The target is high-potential iron-sulfur protein.

Target sequence: MQTSRRQFMIVAASLASSAALLSKESQAAEMLSESDPTAQTLGYKENATKVDKAKFPKYQAGEACDNCSLYQGKAGAANGPCPIYAGKLVAAKGWCNAYVKKA

Starting nanobody, numbered sequentially along its chain: DVQLQASGGGSVQAGGSLRLSCVASQNLNDKNLVGWYRQVPGSQRERVALIFKDITLYAGSVEGRFTISRDNAKNSIYLQMNNLKPEDSAVYYCRAYIGRSYWGQGTQVTVSS

Predicted structure:
Amino acid sequence: MQTSRRQFMIVAASLASSAALLSKESQAAEMLSESDPTAQTLGYKENATKVDKAKFPKYQAGEACDNCSLYQGKAGAANGPCPIYAGKLVAAKGWCNAYVKKA
Amino acid sequence: DVQLQASGGGSVQAGGSLRLSCVASQNLNDKNLVGWYRQVPGSQRERVALIFKDITLYAGSVEGRFTISRDNAKNSIYLQMNNLKPEDSAVYYCRAYIGRSYWGQGTQVTVSS
């Protein structure tokens, strides 16, 4: 049984790996990393309850990106853009030291 | 709607200083995010400095040399640039976020070695 031509078809199936490369051609909005230098300076946490209150004493329980005046995410979304971070996505339940309570 | 007028650019030799100014057509307050960005031709506009309430942020390449400040009574934002280097040559833009971003027209800074 000769499978050389079918091995060639398996090589053509490796084009699915090229489709994975194509999925990186679009520059979708990135999630802000807690390791980002600006995020570290502002004490950003994806979960506001993990904020280092000793370093950022103005943090108060209940404050989060989804009730911050700078937050540009939709109501109910898990994340959304923030202009502090050049439009990168912040977690809706996150917090940083630029927090301003929404009126 | 909101207009920002940037000024203070020019040519200086390395080691020199410049002070950029930006005047807004509307009142500014501490809840407005304001800052300075710069752009070299062919590159993306990069953040140089931001000020928001009592918080200031600087790009690492300018920290210790540049100082951002604001005077809300004059609706003005300033960037004091000391110990300038040729790498600081760019068009400098001020930005104010008042519900959305507004940008100044830019002012050229050229630092010769």
């Amino acid at each position: 049984m000769q499978t050389s031509r079918r091995q060639f078809m398996i090589v053509a199936a490796s084009l699915a790996s090229s489709a994975a490369l194509l999925s990186k051609e679009s520059q979708a909005a990135e999630m802000l990393s807690e390791s980002d230098p600006t995020a570290q300076t502002l004490g950003y946490k994806e979960n506001a309850t993990k904020v280092d209150k000793a370093k950022f004493p103005k943090y108060q329980a209940g404050e989060a990106c989804d009730n911050c005046s700078l937050y540009q995410g939709k109501a109910g979304a898990a994340n959304g853009p923030c202009p502090i971070y050049a439009g990168k996505l912040v977690a809706a339940k996150g917090w940083c030291n630029a927090y301003v309570k929404k009126a | 709607d909101v207009q920002l007028q940037a000024s203070g650019g020019g040519s200086v030799q390395a080691g020199g200083s410049l002070r950029l100014s930006c005047v807004a057509s509307q009142n500014l307050n501490d809840k407005n995010l304001v800052g300075w960005y710069r752009q070299v031709p062919g590159s993306q506009r990069e953040r140089v400095a931001l000020i928001f309430k009592d918080i200031t942020l600087y790009a690492g390449s300018v920290e210790g040399r540049f100082t951002i400040s604001r005077d809300n009574a004059k609706n003005s934002i300033y960037l004091q640039m000391n110990n300038l280097k040729p790498e600081d040559s760019a068009v400098y833009y001020c930005r104010a976020y008042i519900g959305r971003s507004y940008w100044g027209q830019g002012t050229q800074v050229t630092v010769s070695s």

All structures and binding outcomes here are computer predictions, not measurements.

What does Y97->W, in the binder's CDR3 loop, do to the starting design?

Result: Predicted affinity is about the same, and the starting sequence remains the working design. The model cannot place the binder reliably with either aromatic ring, so there are no contacts to compare.

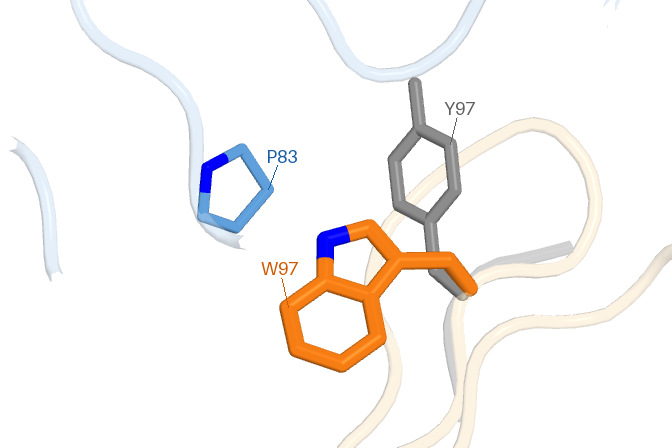
Y97->W near target P83, with the old binder laid onto the new pose, the old side chain in gray, the new one in orange and the target residue in blue. Throughout, dashed lines are the polar contacts of just the one model drawn; a bond that most other predictions lack is treated as absent in the text.

How does a candidate with R95->V, also in CDR3, fare?

Result: By the model, it is about as likely to bind, and the edit is dropped. Trading a long, positive side chain for a small hydrophobic one leaves the binder's placement unresolved.

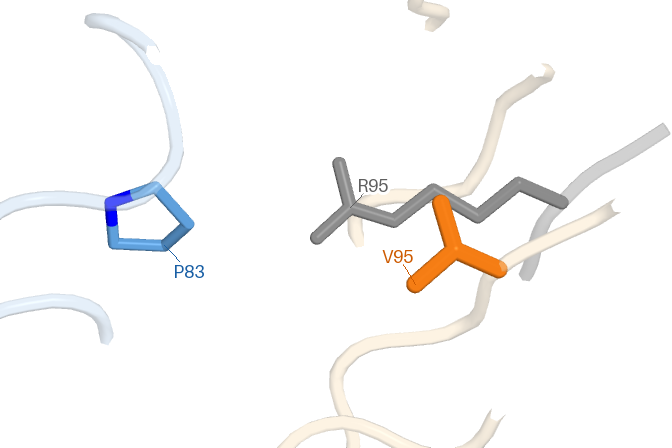
R95->V, shown with target P83.

What happens when L33->W in CDR1 is paired with F52->I in CDR2?

Result: This candidate is predicted to bind worse and is set aside. One edit adds a bulky ring and the other removes one. With no reliable pose before or after, neither can be singled out as the cause.

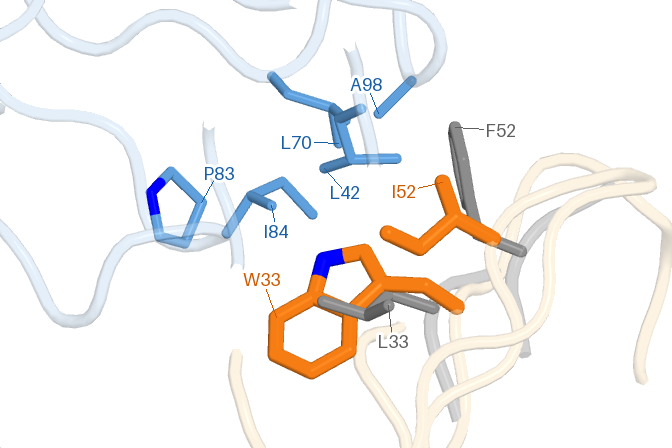
L33->W and F52->I among target L42, L70, P83, I84 and A98, with the old binder laid onto the new pose.

What is the effect of R95->Q in CDR3?

Result: Predicted affinity rises, and this candidate becomes the working design. The binder now settles into a defined pose, yet its neutral, polar Q95 makes no consistent contact with the target, so direct contacts do not explain the gain. Losing the positive charge is unlikely to be the whole reason, since valine removes it too.

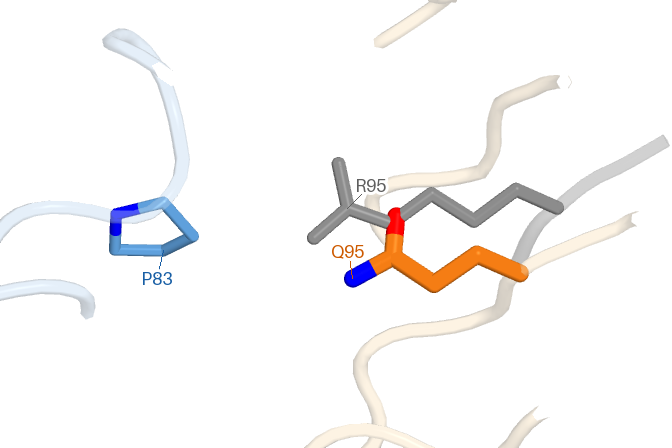
R95->Q, shown with target P83.

With Q95 in place, what does L33->N do in CDR1?

Result: The candidate is predicted to bind far more weakly, so leucine stays. In the working design, binder L33 rests against P83 and I84 in a target loop. Asparagine is similar in size but polar, probably a poor match for that nonpolar patch, and the binder loses its defined pose.

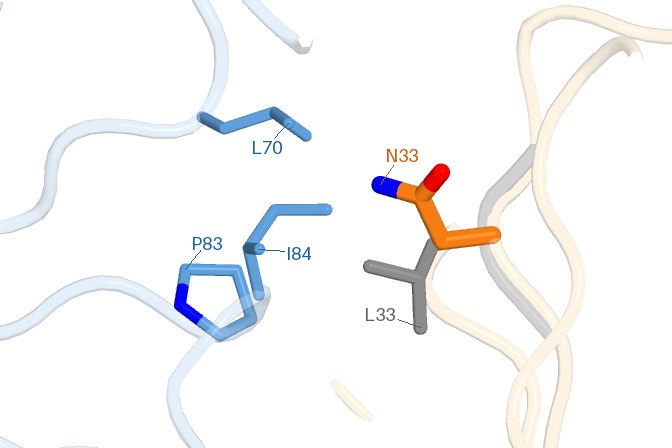
L33->N beside target L70, P83 and I84, with the candidate laid onto the earlier pose.

How does the model respond to F52->L in CDR2?

Result: Predicted affinity hardly moves, and the edit is not kept. Binder F52 touches target L70, I84, A98 and V100, whereas leucine reaches only A98 and V100. Binder R47 also trades a hydrogen bond to the backbone of target P83 for one to target T38, and binder I55 loses touch with target L42. The aromatic ring appears dispensable when another hydrophobic side chain replaces it.

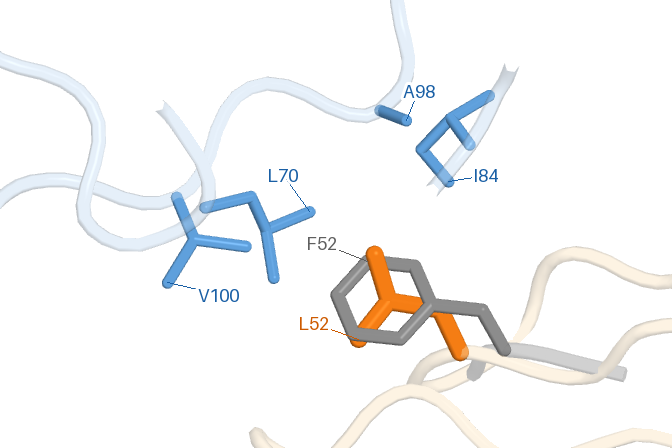
F52->L among target L70, I84, A98 and V100.

What follows from L57->T, further along CDR2?

Result: Predicted affinity falls sharply, and the working design stands. Binder L57 lies against T38 in a target helix, while the threonine candidate has no dependable placement. The shorter, more polar side chain may fail to reproduce leucine's fit against the helix.

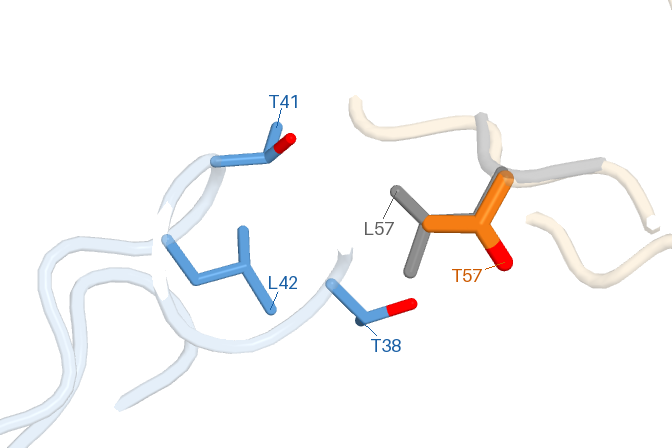
L57->T near target T38, T41 and L42, with the candidate laid onto the earlier pose.

How do I55->F in CDR2 and Y97->R in CDR3 fare together?

Result: By the model, the candidate is less likely to bind, and neither edit is kept. Binder I55 sits against target L42 and A98, and binder Y97 against target L70 and P83; after the edits, the pose is uncertain. Phenylalanine might crowd the first patch, or arginine's charge might suit the second poorly, but the pair cannot separate these effects.

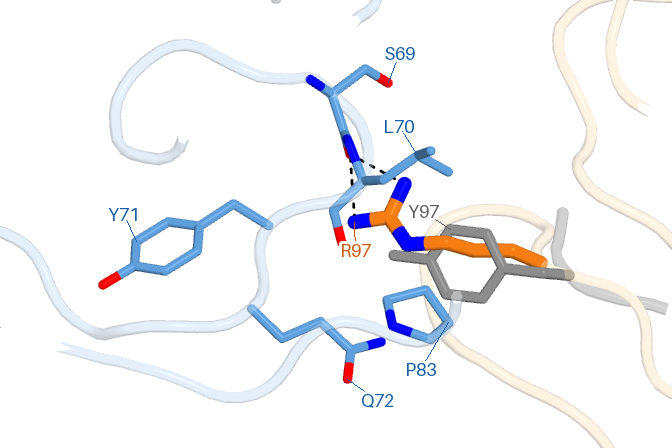
Y97->R with target S69, L70, Y71, Q72 and P83.

What does L57->F do in CDR2?

Result: Binding is predicted to be weaker, so leucine is retained. Binder L57's contact with target T38 gives way to an unresolved pose. Since phenylalanine is also hydrophobic, the position seems to depend on size and shape as well as nonpolar character.

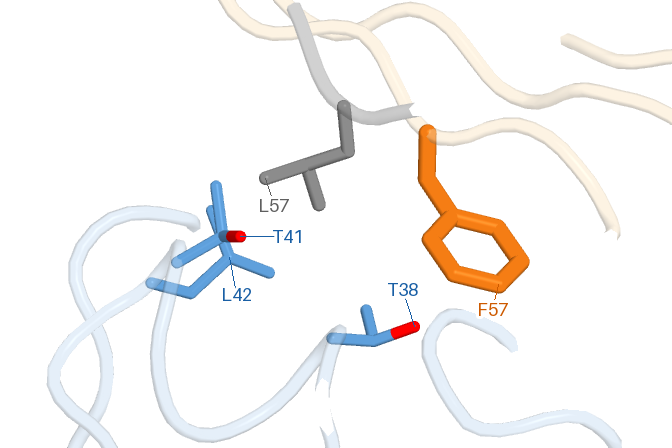
L57->F beside target T38, T41 and L42.

What happens with I55->A in CDR2?

Result: This candidate is predicted to bind much worse and is discarded. Binder I55 spans target L42, in a helix, and target A98, in a loop. Alanine's lone methyl group probably cannot fill that space, and the model no longer finds a settled arrangement.

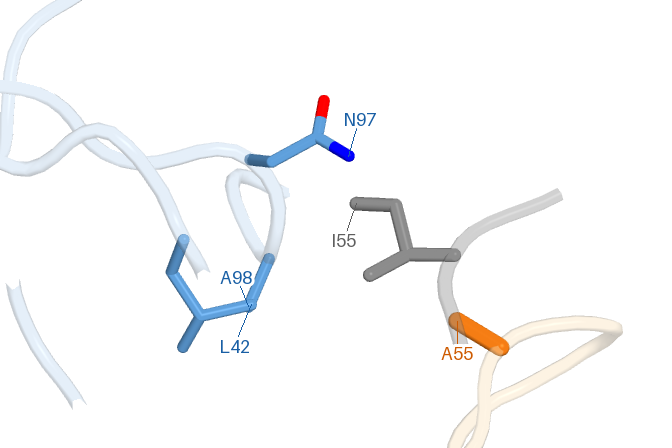
I55->A with target L42, N97 and A98.

How does L33->N in CDR1 fare alongside Y97->E in CDR3?

Result: Predicted affinity drops steeply, and both edits are left behind. Binder L33 and Y97 together cover target L70, P83 and I84, and no reliable pose remains with an amide and a negative charge in their place. L33->N alone already causes a large predicted loss, so glutamate's share is unknown.

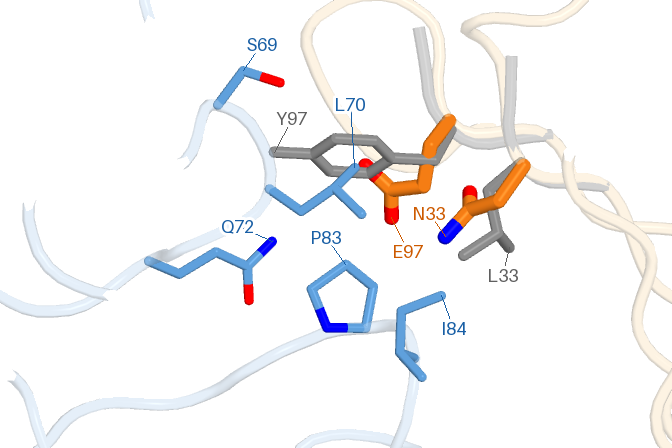
L33->N and Y97->E near target S69, L70, Q72, P83 and I84, with the candidate laid onto the earlier pose.

What is the effect of Y97->G in CDR3?

Result: The model rates this candidate less likely to bind, and tyrosine stays. Glycine removes the ring that lies against target L70 and P83, and the binder's placement becomes uncertain. Lost packing is a plausible cause, perhaps compounded by a more flexible loop.

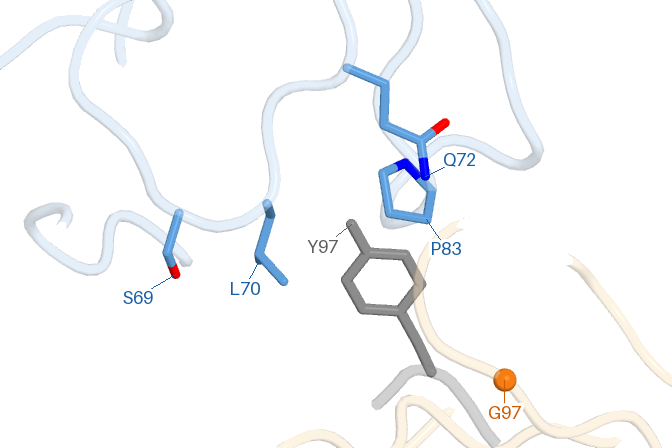
Y97->G with target S69, L70, Q72 and P83.

And what about Y97->S at the same position?

Result: It is also predicted to bind more weakly and is not kept. Serine retains a hydroxyl but has no ring to cover target L70 and P83, and again no clear pose emerges. Together with glycine, this suggests that tyrosine's broad surface is its useful feature.

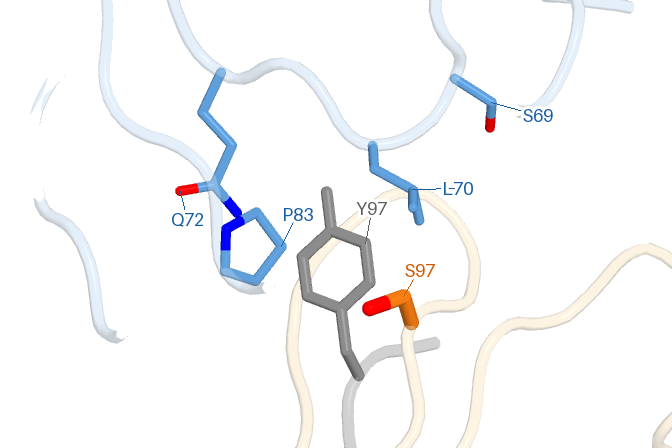
Y97->S with target S69, L70, Q72 and P83.

What happens when F52->I in CDR2 is combined with Y97->W in CDR3?

Result: The candidate is predicted to bind far more tightly and becomes the working design, carrying both edits along with Q95. Binder I52 keeps phenylalanine's contacts with target L70 and V100 but gives up I84 and A98. The larger ring of binder W97 still covers target L70 and P83 and also reaches Q72.

Polar contacts shift as well. Binder K53 no longer sits close to the like charge of target K58, and it gains a hydrogen bond to the backbone of target Y99. Binder D54 forms a salt bridge with target K58, while binder R47 loses its hydrogen bond to the backbone of target P83.

Wider ring coverage and better charge pairing may explain the gain. Neither edit can take the credit alone, since neither is tried singly with Q95 present. On the starting sequence, Y97->W makes little difference and F52->I is part of a pair predicted to bind worse, so context seems to matter.

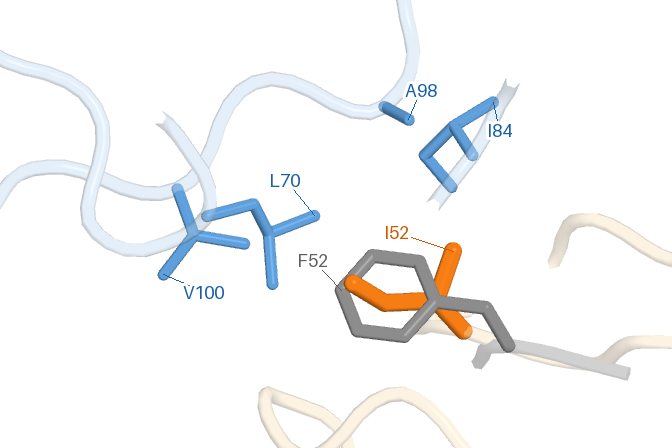
F52->I among target L70, I84, A98 and V100.

On this working design, what does L33->E do in CDR1?

Result: By the model, binding becomes far less likely, and the edit is rejected. Binder L33 lies against target P83 and I84, whereas the glutamate candidate cannot be placed reliably. Burying a charge on nonpolar surface is costly, and the similar outcome with asparagine suggests that this patch disfavors polar groups.

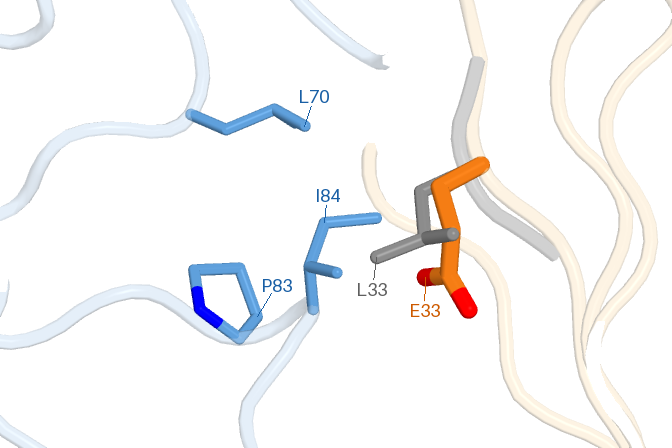
L33->E beside target L70, P83 and I84, with the candidate laid onto the earlier pose.

How does L57->F in CDR2 fare now that the binder has I52 and W97?

Result: It is predicted to bind much worse, so leucine remains. Binder L57 now touches both T38 and L42 on the target helix, but phenylalanine touches only T38. The salt bridge between binder D54 and target K58 also disappears. The rigid ring may fit the helix poorly and disturb the neighboring part of CDR2.

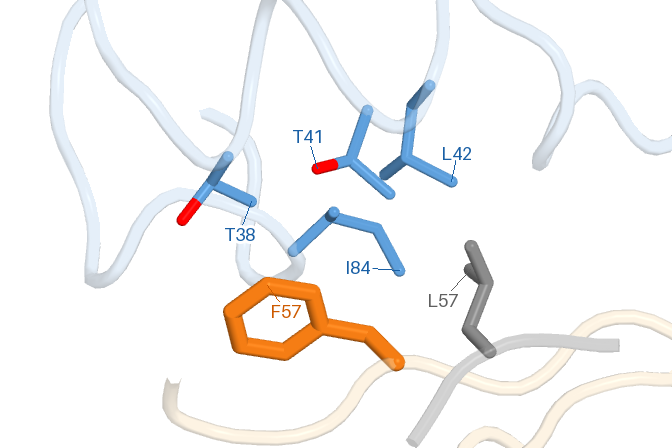
L57->F near target T38, T41, L42 and I84.

What follows from S101->G in CDR3?

Result: Predicted affinity rises, and the edit joins the working design. Neither serine nor glycine makes a lasting contact with the target, so the contacts do not explain the change. Glycine might let the loop adopt a more favorable shape, but that is conjecture.

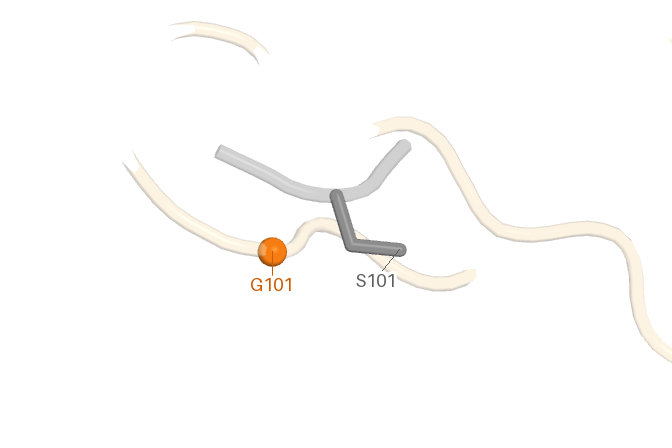
S101->G, with no target residue close enough to be drawn.

The best design overall carries F52->I, R95->Q, Y97->W and S101->G. It is predicted to bind far better than the starting nanobody, and the model is moderately confident of its interface.

Final sequence: DVQLQASGGGSVQAGGSLRLSCVASQNLNDKNLVGWYRQVPGSQRERVALIIKDITLYAGSVEGRFTISRDNAKNSIYLQMNNLKPEDSAVYYCQAWIGRGYWGQGTQVTVSS

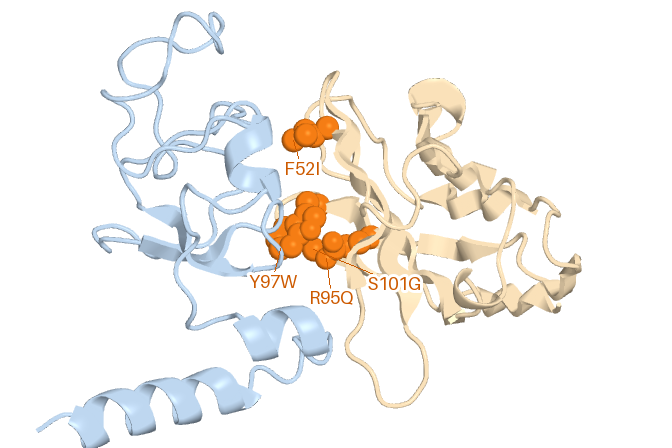
The whole final complex, with the target in pale blue, the binder in pale orange and the side chains that differ from the start as orange spheres.

The predictions favor a binder that covers this target's nonpolar patches with well-fitted hydrophobic side chains. Against the target's loops, they favor leucine at binder position 33, on target L70, P83 and I84, and a large aromatic at binder position 97, where tryptophan ends up on target Q72 and P83. Binder position 52 tolerates different hydrophobic residues, with isoleucine, on target L70 and V100, faring best in combination with W97. Against the target's helix, the preferred binder residues are L57, on target T38 and L42, and I55, which spans target L42 and the loop residues N97 and A98. Binder L50 and K31, both untested, add packing on target I84 and V100 respectively.

Polar contacts complete the modelled interface, though no edit tests them directly. Binder D54 pairs with target K58, binder K53 hydrogen-bonds to the backbone of target Y99, and binder R47 hydrogen-bonds to target T38 and the backbone of I84. The predictions also favor binder Q95 and G101, although neither touches the target consistently.

They argue against polar or charged replacements for binder L33, against cutting binder positions 55 or 97 down to small residues, and against either threonine or a phenyl ring in place of binder L57.